Q: The target is very short patch repair endonuclease, a bacterial enzyme that nicks DNA at T:G mismatches. Its sequence is: MADKLTRVRRSWNMSRIKGRDTRPELRLRSLLHRAGFRFRLHAKQLPGRPDVLLPKYRTAIFVHGCFWHRHPGCLNATTPSTRRKFWQDKFDGNVRRDQRNLAALKAAGWTVYTIWECDLERDAEGAVRRLTNEIRGEG

The starting design is a 63-residue minibinder with three helices: SERDEAAEVLAEFDREFEEAGNPSEEALERRVRMLISMGDYFTENGLREEMEALAEKIIKRSQ

A model of the two together, with the target as the first chain:
Amino acid sequence: MADKLTRVRRSWNMSRIKGRDTRPELRLRSLLHRAGFRFRLHAKQLPGRPDVLLPKYRTAIFVHGCFWHRHPGCLNATTPSTRRKFWQDKFDGNVRRDQRNLAALKAAGWTVYTIWECDLERDAEGAVRRLTNEIRGEG
Amino acid sequence: SERDEAAEVLAEFDREFEEAGNPSEEALERRVRMLISMGDYFTENGLREEMEALAEKIIKRSQ
Repeated sequence: MADKLTRVRRSWNMSRIKGRDTRPELRLRSLLHRAGFRFRLHAKQLPGRPDVLLPKYRTAIFVHGCFWHRHPGCLNATTPSTRRKFWQDKFDGNVRRDQRNLAALKAAGWTVYTIWECDLERDAEGAVRRLTNEIRGEG
Repeated sequence: SERDEAAEVLAEFDREFEEAGNPSEEALERRVRMLISMGDYFTENGLREEMEALAEKIIKRSQ
């Protein structure tokens, strides 16, 4: 009889702390720190309360869950099969709020990036490297 | 009530799982991920333990 950690159990374990930080925003912060960035977490009264601020670059970073924030083209941005109006109203509200917060931050002179939880789960180091290259202008 | 509505959502998710026939491992993974994504909703309505029990049931079926 073979015991093995299934892909499903790995996914479940990744969403919980088991001797490692599984929260996406904390993974982002750890990788930014290792990449030499100084960041702030105490976003004062900024629209949408960004997860990370990089004041040197006047940059705000959001970590978005794909389900709630409706990541376009993402398989994790599914809609439950029942109560479609209930869910559509919740998703529309979130998307409108995201759009308003983005517009307000841009109007206040911030550069805004979104990093999706699925990207951090799949390849956090690659996702953060791409992000930091864009922030530094290195392509 | 909001808790009653949330409980119905969870029960419907459970029924869909039970009626899925013989789903692939990837389909089961997708269901667990969706359920976990709704975690804040269930937690706010006092149903976190019930949601987690369903997730464990799905995981056991994948084995």

Where does it sit on the target?

A: It covers the target's aromatic patch of Phe67, Trp68, Phe86 and Trp87, a loop including Pro80 to Arg83, and a helix near the N-terminus. All structures here are predictions, and every effect on binding is judged from a model's assessment of the interface, without measurement.

Q: What comes of Glu25Val with Arg33Leu, both in binder helix 2?

A: Glu25 grazes target Val8, while Arg33 hydrogen-bonds to target Ser11 and forms a salt bridge with Glu121. Predicted binding is about the same, so the start remains the incumbent, the best design so far. Val25 rests against target Leu5, and Leu33 makes only glancing contacts. A gain may offset a loss, but the swaps cannot be separated here.

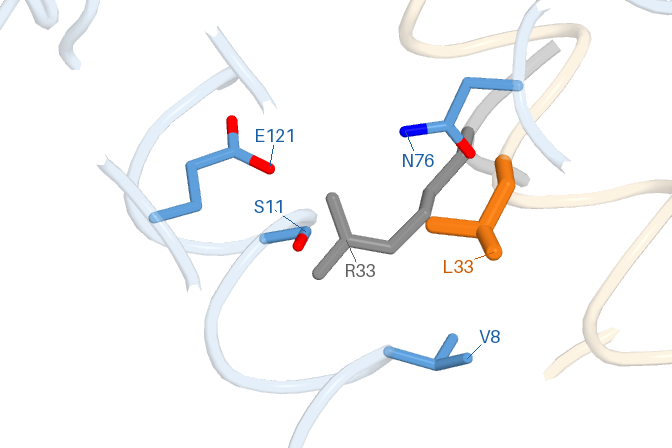
Arg33Leu, with the old side chain gray, the new one orange, and target Val8, Ser11, Asn76 and Glu121 blue. Dashes in these pictures mark polar contacts in a single prediction; only those that persist from model to model count as bonds in the text.

Q: And two charge reversals, Glu16Arg and Arg48Glu?

A: Glu16, in helix 1, hydrogen-bonds to target Ser81, and Arg48, in helix 3, brushes target Arg16. The mutant is predicted to bind worse. It has no reliable placement on the target, so contacts cannot show which swap is responsible.

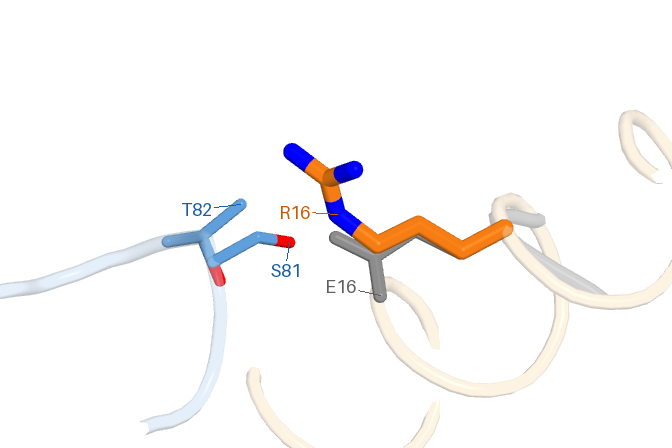
Glu16Arg overlaid on the incumbent's pose, beside target Ser81 and Thr82.

Q: What about Glu52Phe in helix 3?

A: Glu52 lies against target Trp12. The calculation has no real preference, and the incumbent stays. Phe52 meets the same tryptophan, so the ring apparently adds little.

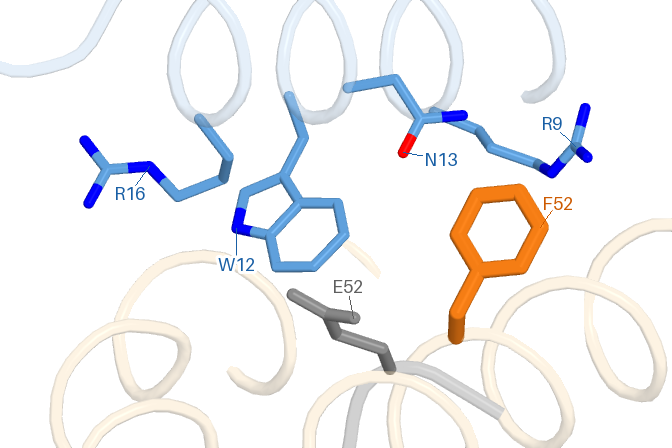
Glu52Phe near target Arg9, Trp12, Asn13 and Arg16.

Q: How does Glu12Asp in helix 1 fare?

A: Glu12 hydrogen-bonds to target Thr82 and pairs with the charge of Arg83. This swap is predicted to improve binding and is carried forward. Asp12 keeps both interactions and also nestles against Thr82. Being one methylene shorter, it probably holds the same charge at a better distance for this loop.

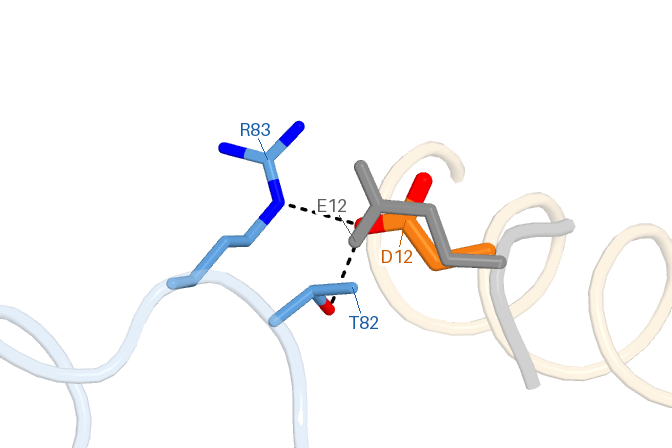
Glu12Asp beside target Thr82 and Arg83.

Q: What happens with Glu25Arg and Met34Val in helix 2?

A: Glu25 has no consistent partner, whereas Met34 presses against target Phe67 and Pro80. The pair is disfavored by the calculation. Arg25 finds no partner either, and Val34 reaches only Phe67. The binder shifts, losing its Glu16 bond to target Ser81. Short, branched valine is the likelier cause, though it is not isolated.

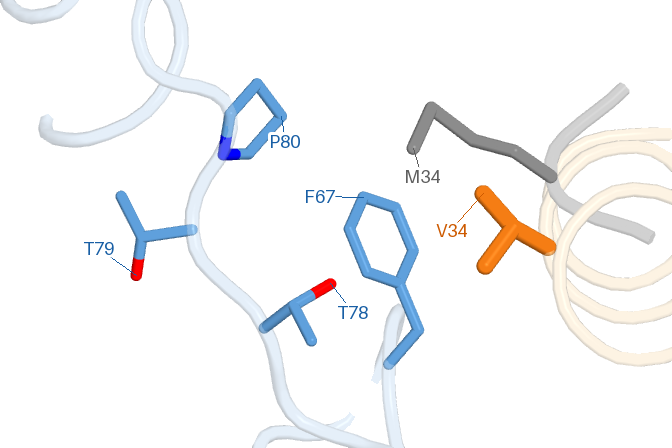
Met34Val with target Phe67, Thr78, Thr79 and Pro80.

Q: And Arg33Glu by itself?

A: In the incumbent, Arg33 forms a salt bridge with target Glu121. The mutant is expected to be a weaker binder. Glu33 hydrogen-bonds to target Ser11, but the bridge is gone, and binder Tyr41 leaves target Phe86. Placing an acid near Glu121 plausibly adds repulsion.

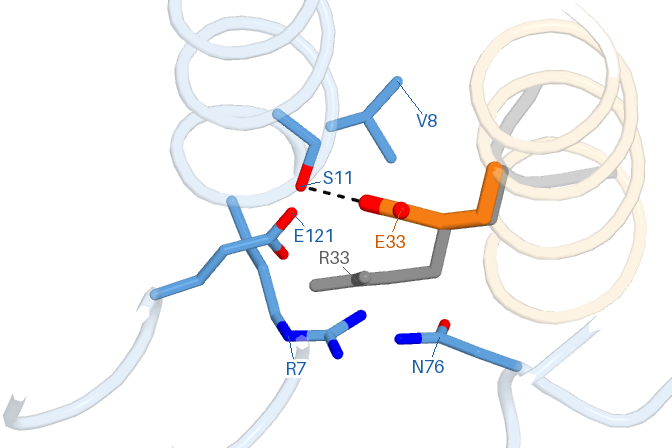
Arg33Glu among target Arg7, Val8, Ser11, Asn76 and Glu121.

Q: What does Met34Arg do?

A: Met34 spans target Phe67 and Pro80. Predicted binding is weaker with arginine. It keeps Phe67 but loses Pro80, and contacts elsewhere rearrange. Valine also misses Pro80, which suggests that this spot needs both reach and nonpolar character.

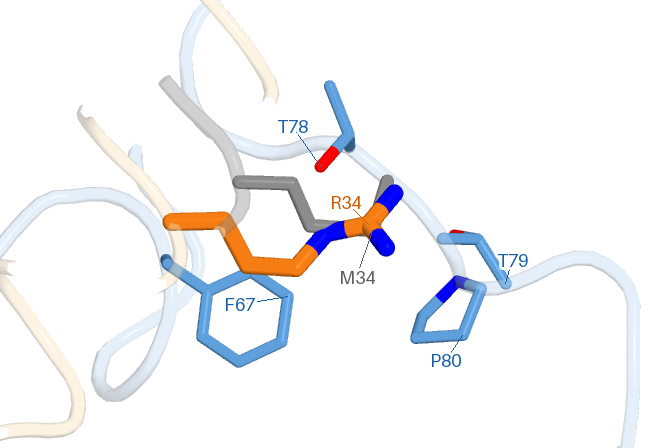
Met34Arg beside target Phe67, Thr78, Thr79 and Pro80.

Q: One turn along helix 2, what about Met38Phe?

A: Met38 sits against target Phe67, Trp68 and Trp87. The mutant is predicted to bind far worse, and its position on the target is uncertain. A rigid ring may not fit where flexible methionine bends between aromatic side chains.

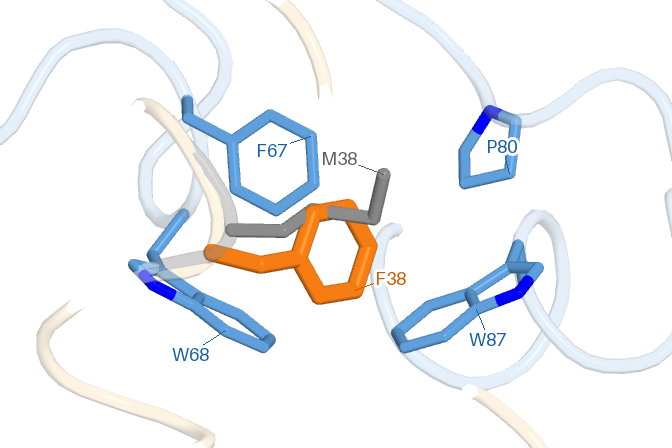
Met38Phe with target Phe67, Trp68, Pro80 and Trp87.

Q: And Met38Lys?

A: This replaces the same methionine in the aromatic patch. It is predicted to impair binding severely, again with no dependable pose. Lysine is flexible, but burying its charge is probably costly. Together, these mutants suggest that both shape and hydrophobicity matter here.

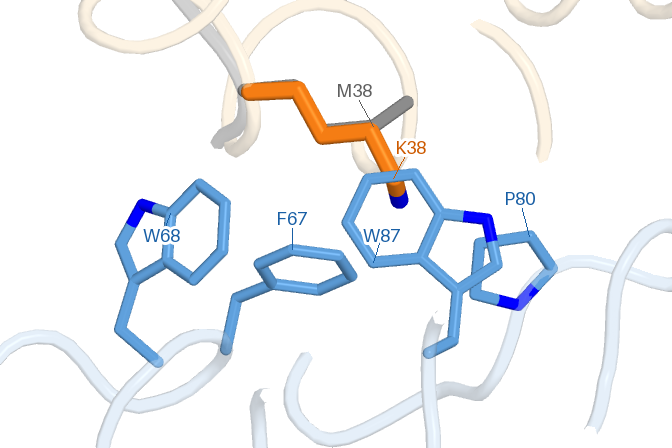
Met38Lys overlaid on the incumbent's pose, with target Phe67, Trp68, Pro80 and Trp87.

Q: How does Tyr41Trp, further along helix 2, compare?

A: Tyr41 contacts target Trp68, Phe86, Trp87 and Lys90. The mutant is expected to be a stronger binder and becomes the incumbent. Trp41 keeps those partners, and binder Glu2 gains a salt bridge with Lys90. The larger indole ring likely covers the aromatic surface more fully.

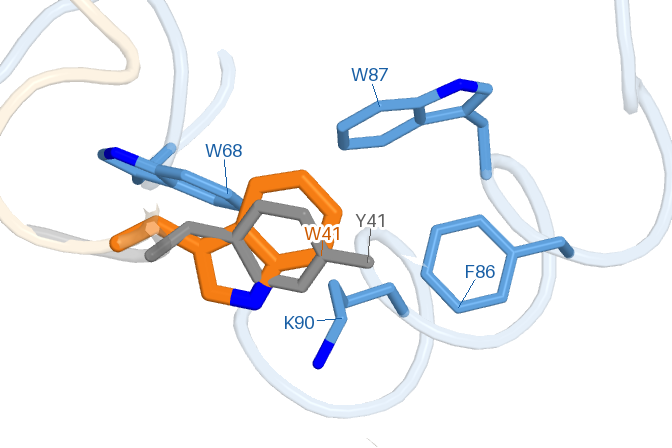
Tyr41Trp among target Trp68, Phe86, Trp87 and Lys90.

Q: What about Glu29Tyr with Gly39Gln, in the same helix?

A: Glu29 lies against target Lys4 and Val8, and Gly39 makes no lasting contact. The calculation favors this mutant, so both swaps join the incumbent. The pose shifts, with Tyr29 against target Arg9 and Asn13, and Gln39 hydrogen-bonded to the backbone of target Ile17. Binder Glu26 now pairs with target Arg9, and binder Arg30 reaches target Leu75 and Asn76, while some packing on target Val8 and Trp12 is lost. The new arrangement may explain the gain, but neither swap can take sole credit.

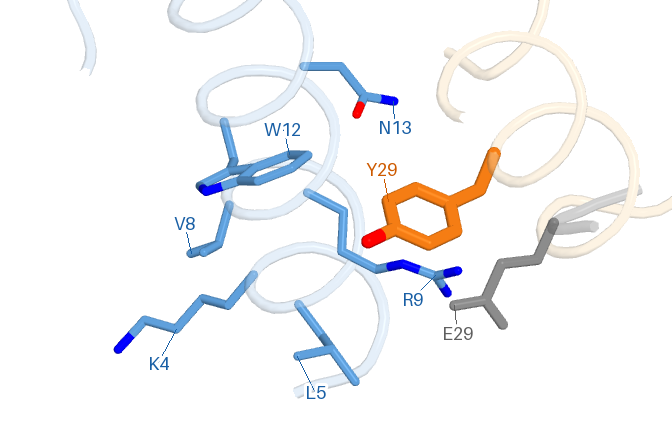
Glu29Tyr with target Lys4, Leu5, Val8, Arg9, Trp12 and Asn13.

Q: What follows from Tyr29Leu with Arg48Trp?

A: Tyr29 leans on target Arg9 and Asn13, and Arg48 now hydrogen-bonds to the backbone of target Ile17. The combination is predicted to impair binding. Leu29 moves to target Leu5 and Val8, and Trp48 meets target Ser15 without the backbone bond. The shifted binder loses the recent Glu26 and Arg30 contacts, which may account for the decline.

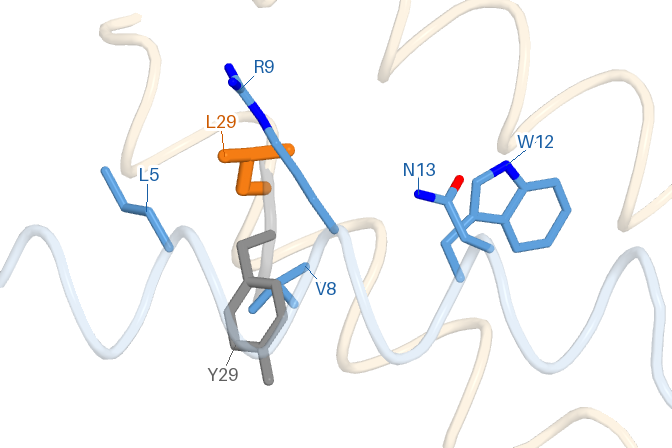
Tyr29Leu in the double mutant, near target Leu5, Val8, Arg9, Trp12 and Asn13.

Q: And Tyr29Leu alone?

A: It removes the same ring from target Arg9 and Asn13. Predicted binding is essentially unchanged, and the incumbent keeps tyrosine. Leu29 still touches Arg9, although binder Arg30 loses its contacts. Those therefore seem dispensable, and the double mutant's decline points to Arg48Trp, alone or in combination with leucine.

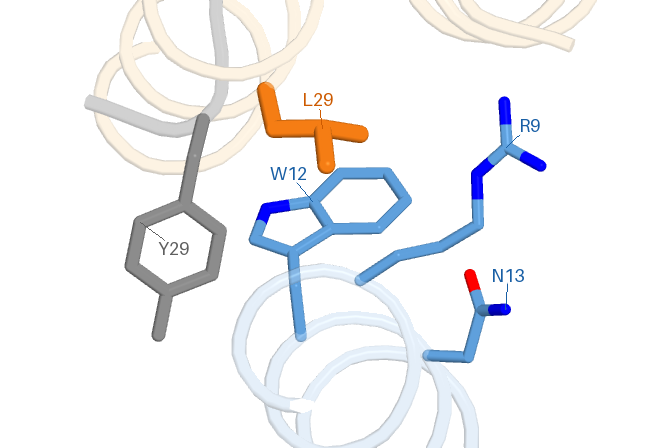
Tyr29Leu beside target Arg9, Trp12 and Asn13.

Q: What is the effect of Trp41Asp?

A: Trp41 covers target Trp68, Phe86, Trp87 and Lys90. The mutant is expected to be a much weaker binder, and no trustworthy pose emerges. A small, charged side chain presumably cannot replace a broad ring on this patch, even with a lysine nearby.

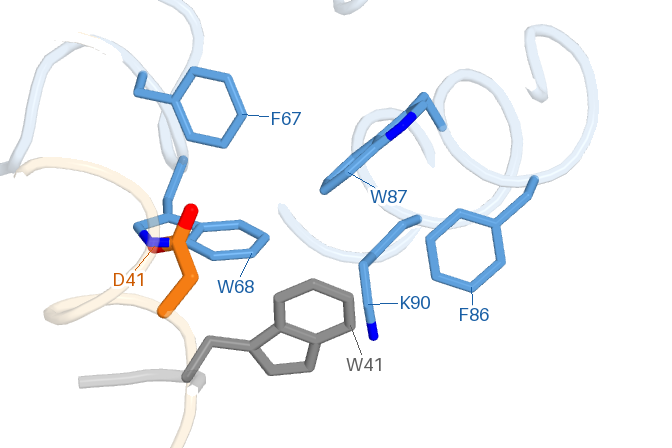
Trp41Asp overlaid on the incumbent's pose, with target Phe67, Trp68, Phe86, Trp87 and Lys90.

Q: How about Arg33Asn?

A: Arg33 now rests on target Trp12 and bridges to Glu121, though it lies near the like charge of target Arg16. The swap is disfavored by the calculation. Asn33 only skims Trp12 and Arg16, and hydrogen bonds from binder Arg30 and Gln39 disappear. Arginine's reach and charge probably help in this pose, although the earlier Leu33 mutant, with Val25 alongside, tolerates their loss.

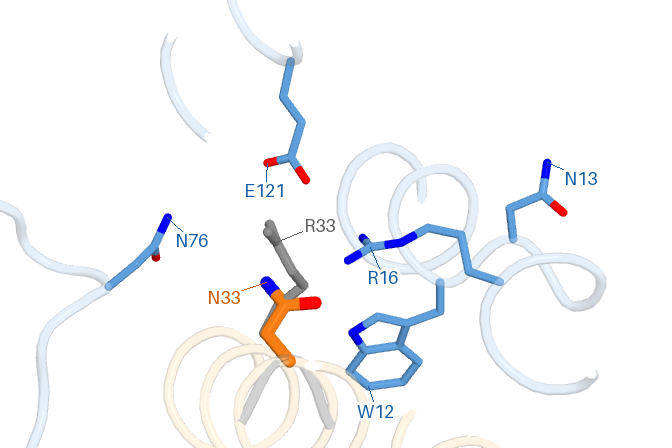
Arg33Asn among target Trp12, Asn13, Arg16, Asn76 and Glu121.

Q: Back in helix 1, what does Glu16Leu do?

A: Glu16 hydrogen-bonds to target Ser81. The mutant is predicted to bind about as well, and the incumbent stands. Leu16 hardly reaches target Ser81 and Thr82, and binder Gln39 loses its bond to the target backbone. The Ser81 bond seems to contribute little, perhaps because water can replace it.

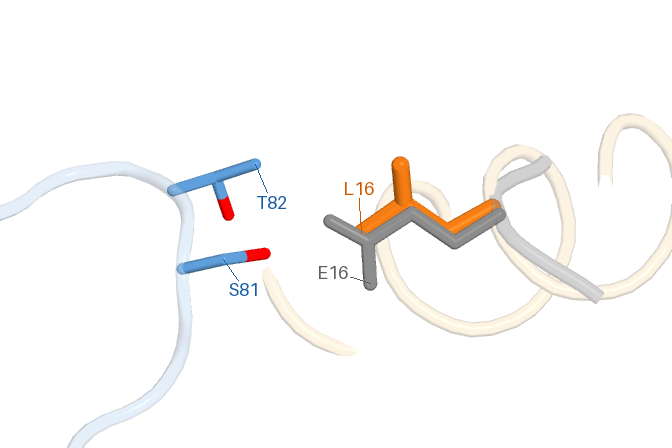
Glu16Leu next to target Ser81 and Thr82.

Q: And Ile59Lys in helix 3?

A: Ile59 contacts target Arg10, Asn13 and Met14. The calculation rates the mutant about level, so isoleucine stays. Lys59 keeps only Met14, and the binder shifts, bringing its Tyr29 and Val32 onto that methionine too. This repacking may compensate for what is lost.

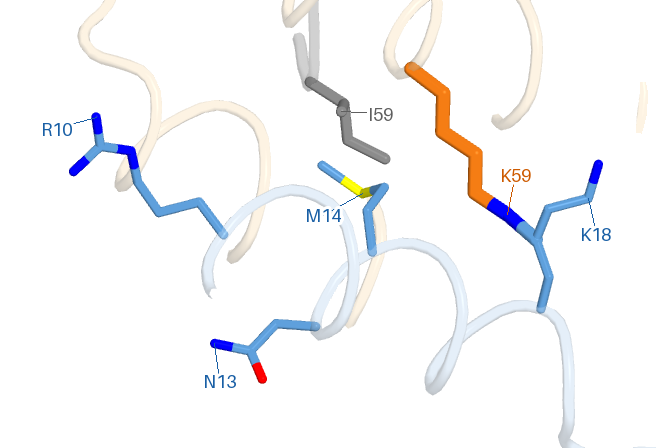
Ile59Lys with target Arg10, Asn13, Met14 and Lys18.

Q: What about Glu52Met?

A: Glu52 now lies against target Ile17. Predicted binding changes little, and the swap is not kept. Met52 touches the same isoleucine, while other contacts come and go. As with phenylalanine, a more hydrophobic side chain here appears to offer no advantage.

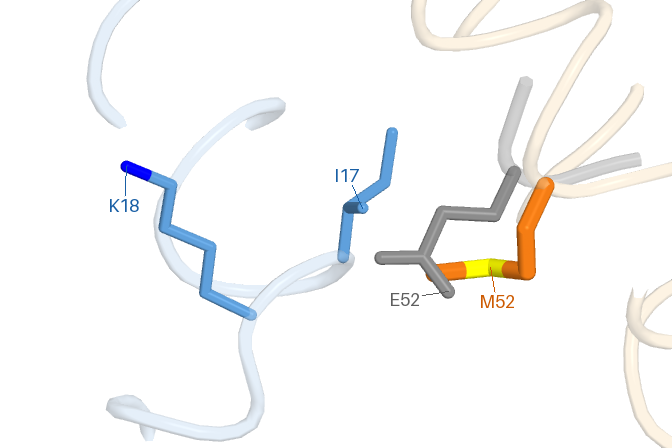
Glu52Met beside target Ile17 and Lys18.

Q: How does Asp12Lys fare?

A: Asp12 sits against target Thr82 and hydrogen-bonds to it. Predicted binding is far weaker. Lys12 still touches Thr82 and bonds to target Ser81, but the pose shifts, and binder Glu26 and Tyr29 lose target Arg9. A long, positive side chain probably suits this loop poorly, given the nearby target Arg83.

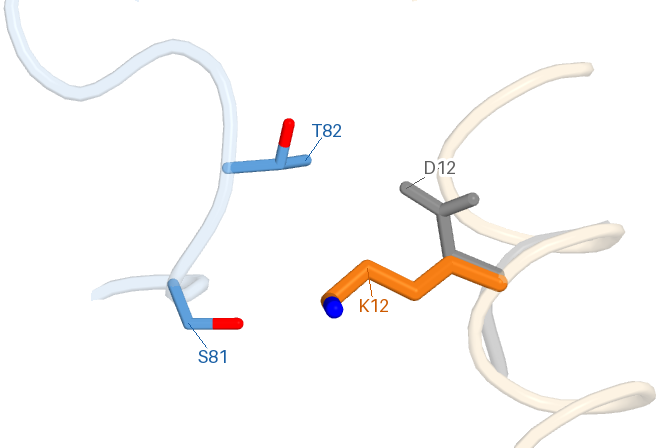
Asp12Lys near target Ser81 and Thr82, with the incumbent overlaid on the mutant's pose.

Q: Which design ranks highest overall?

A: The one carrying Glu12Asp, Glu29Tyr, Gly39Gln and Tyr41Trp. It is predicted to bind far better than the start, with a confidently modelled interface. Its sequence is: SERDEAAEVLADFDREFEEAGNPSEEALYRRVRMLISMQDWFTENGLREEMEALAEKIIKRSQ

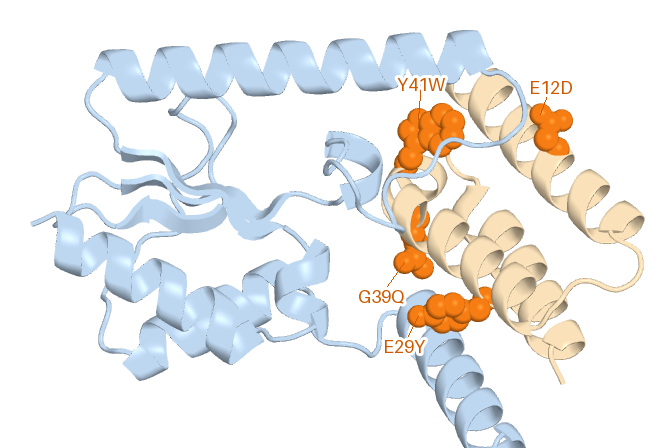
The final complex, with the target pale blue, the binder pale orange and side chains that differ from the start as orange spheres.

Q: What does this target want from a binder?

A: The predictions favor a nonpolar face on helix 2 against the target's aromatic patch, with flexible methionines at binder positions 34 and 38 and a large aromatic, preferably tryptophan, at 41. They also favor a short acid at 12 beside target Thr82, and arginine at 33 within reach of target Glu121. Binder Tyr29 and Gln39 are favored as a pair, although leucine serves about as well at 29. Binder Arg48 seems worth keeping, but that evidence comes only from double swaps. Positions 16, 52 and 59 tolerate the single swaps tried.

The calculation disfavors charge at 34, 38 or 41, phenylalanine at 38, lysine at 12, and glutamate or asparagine at 33.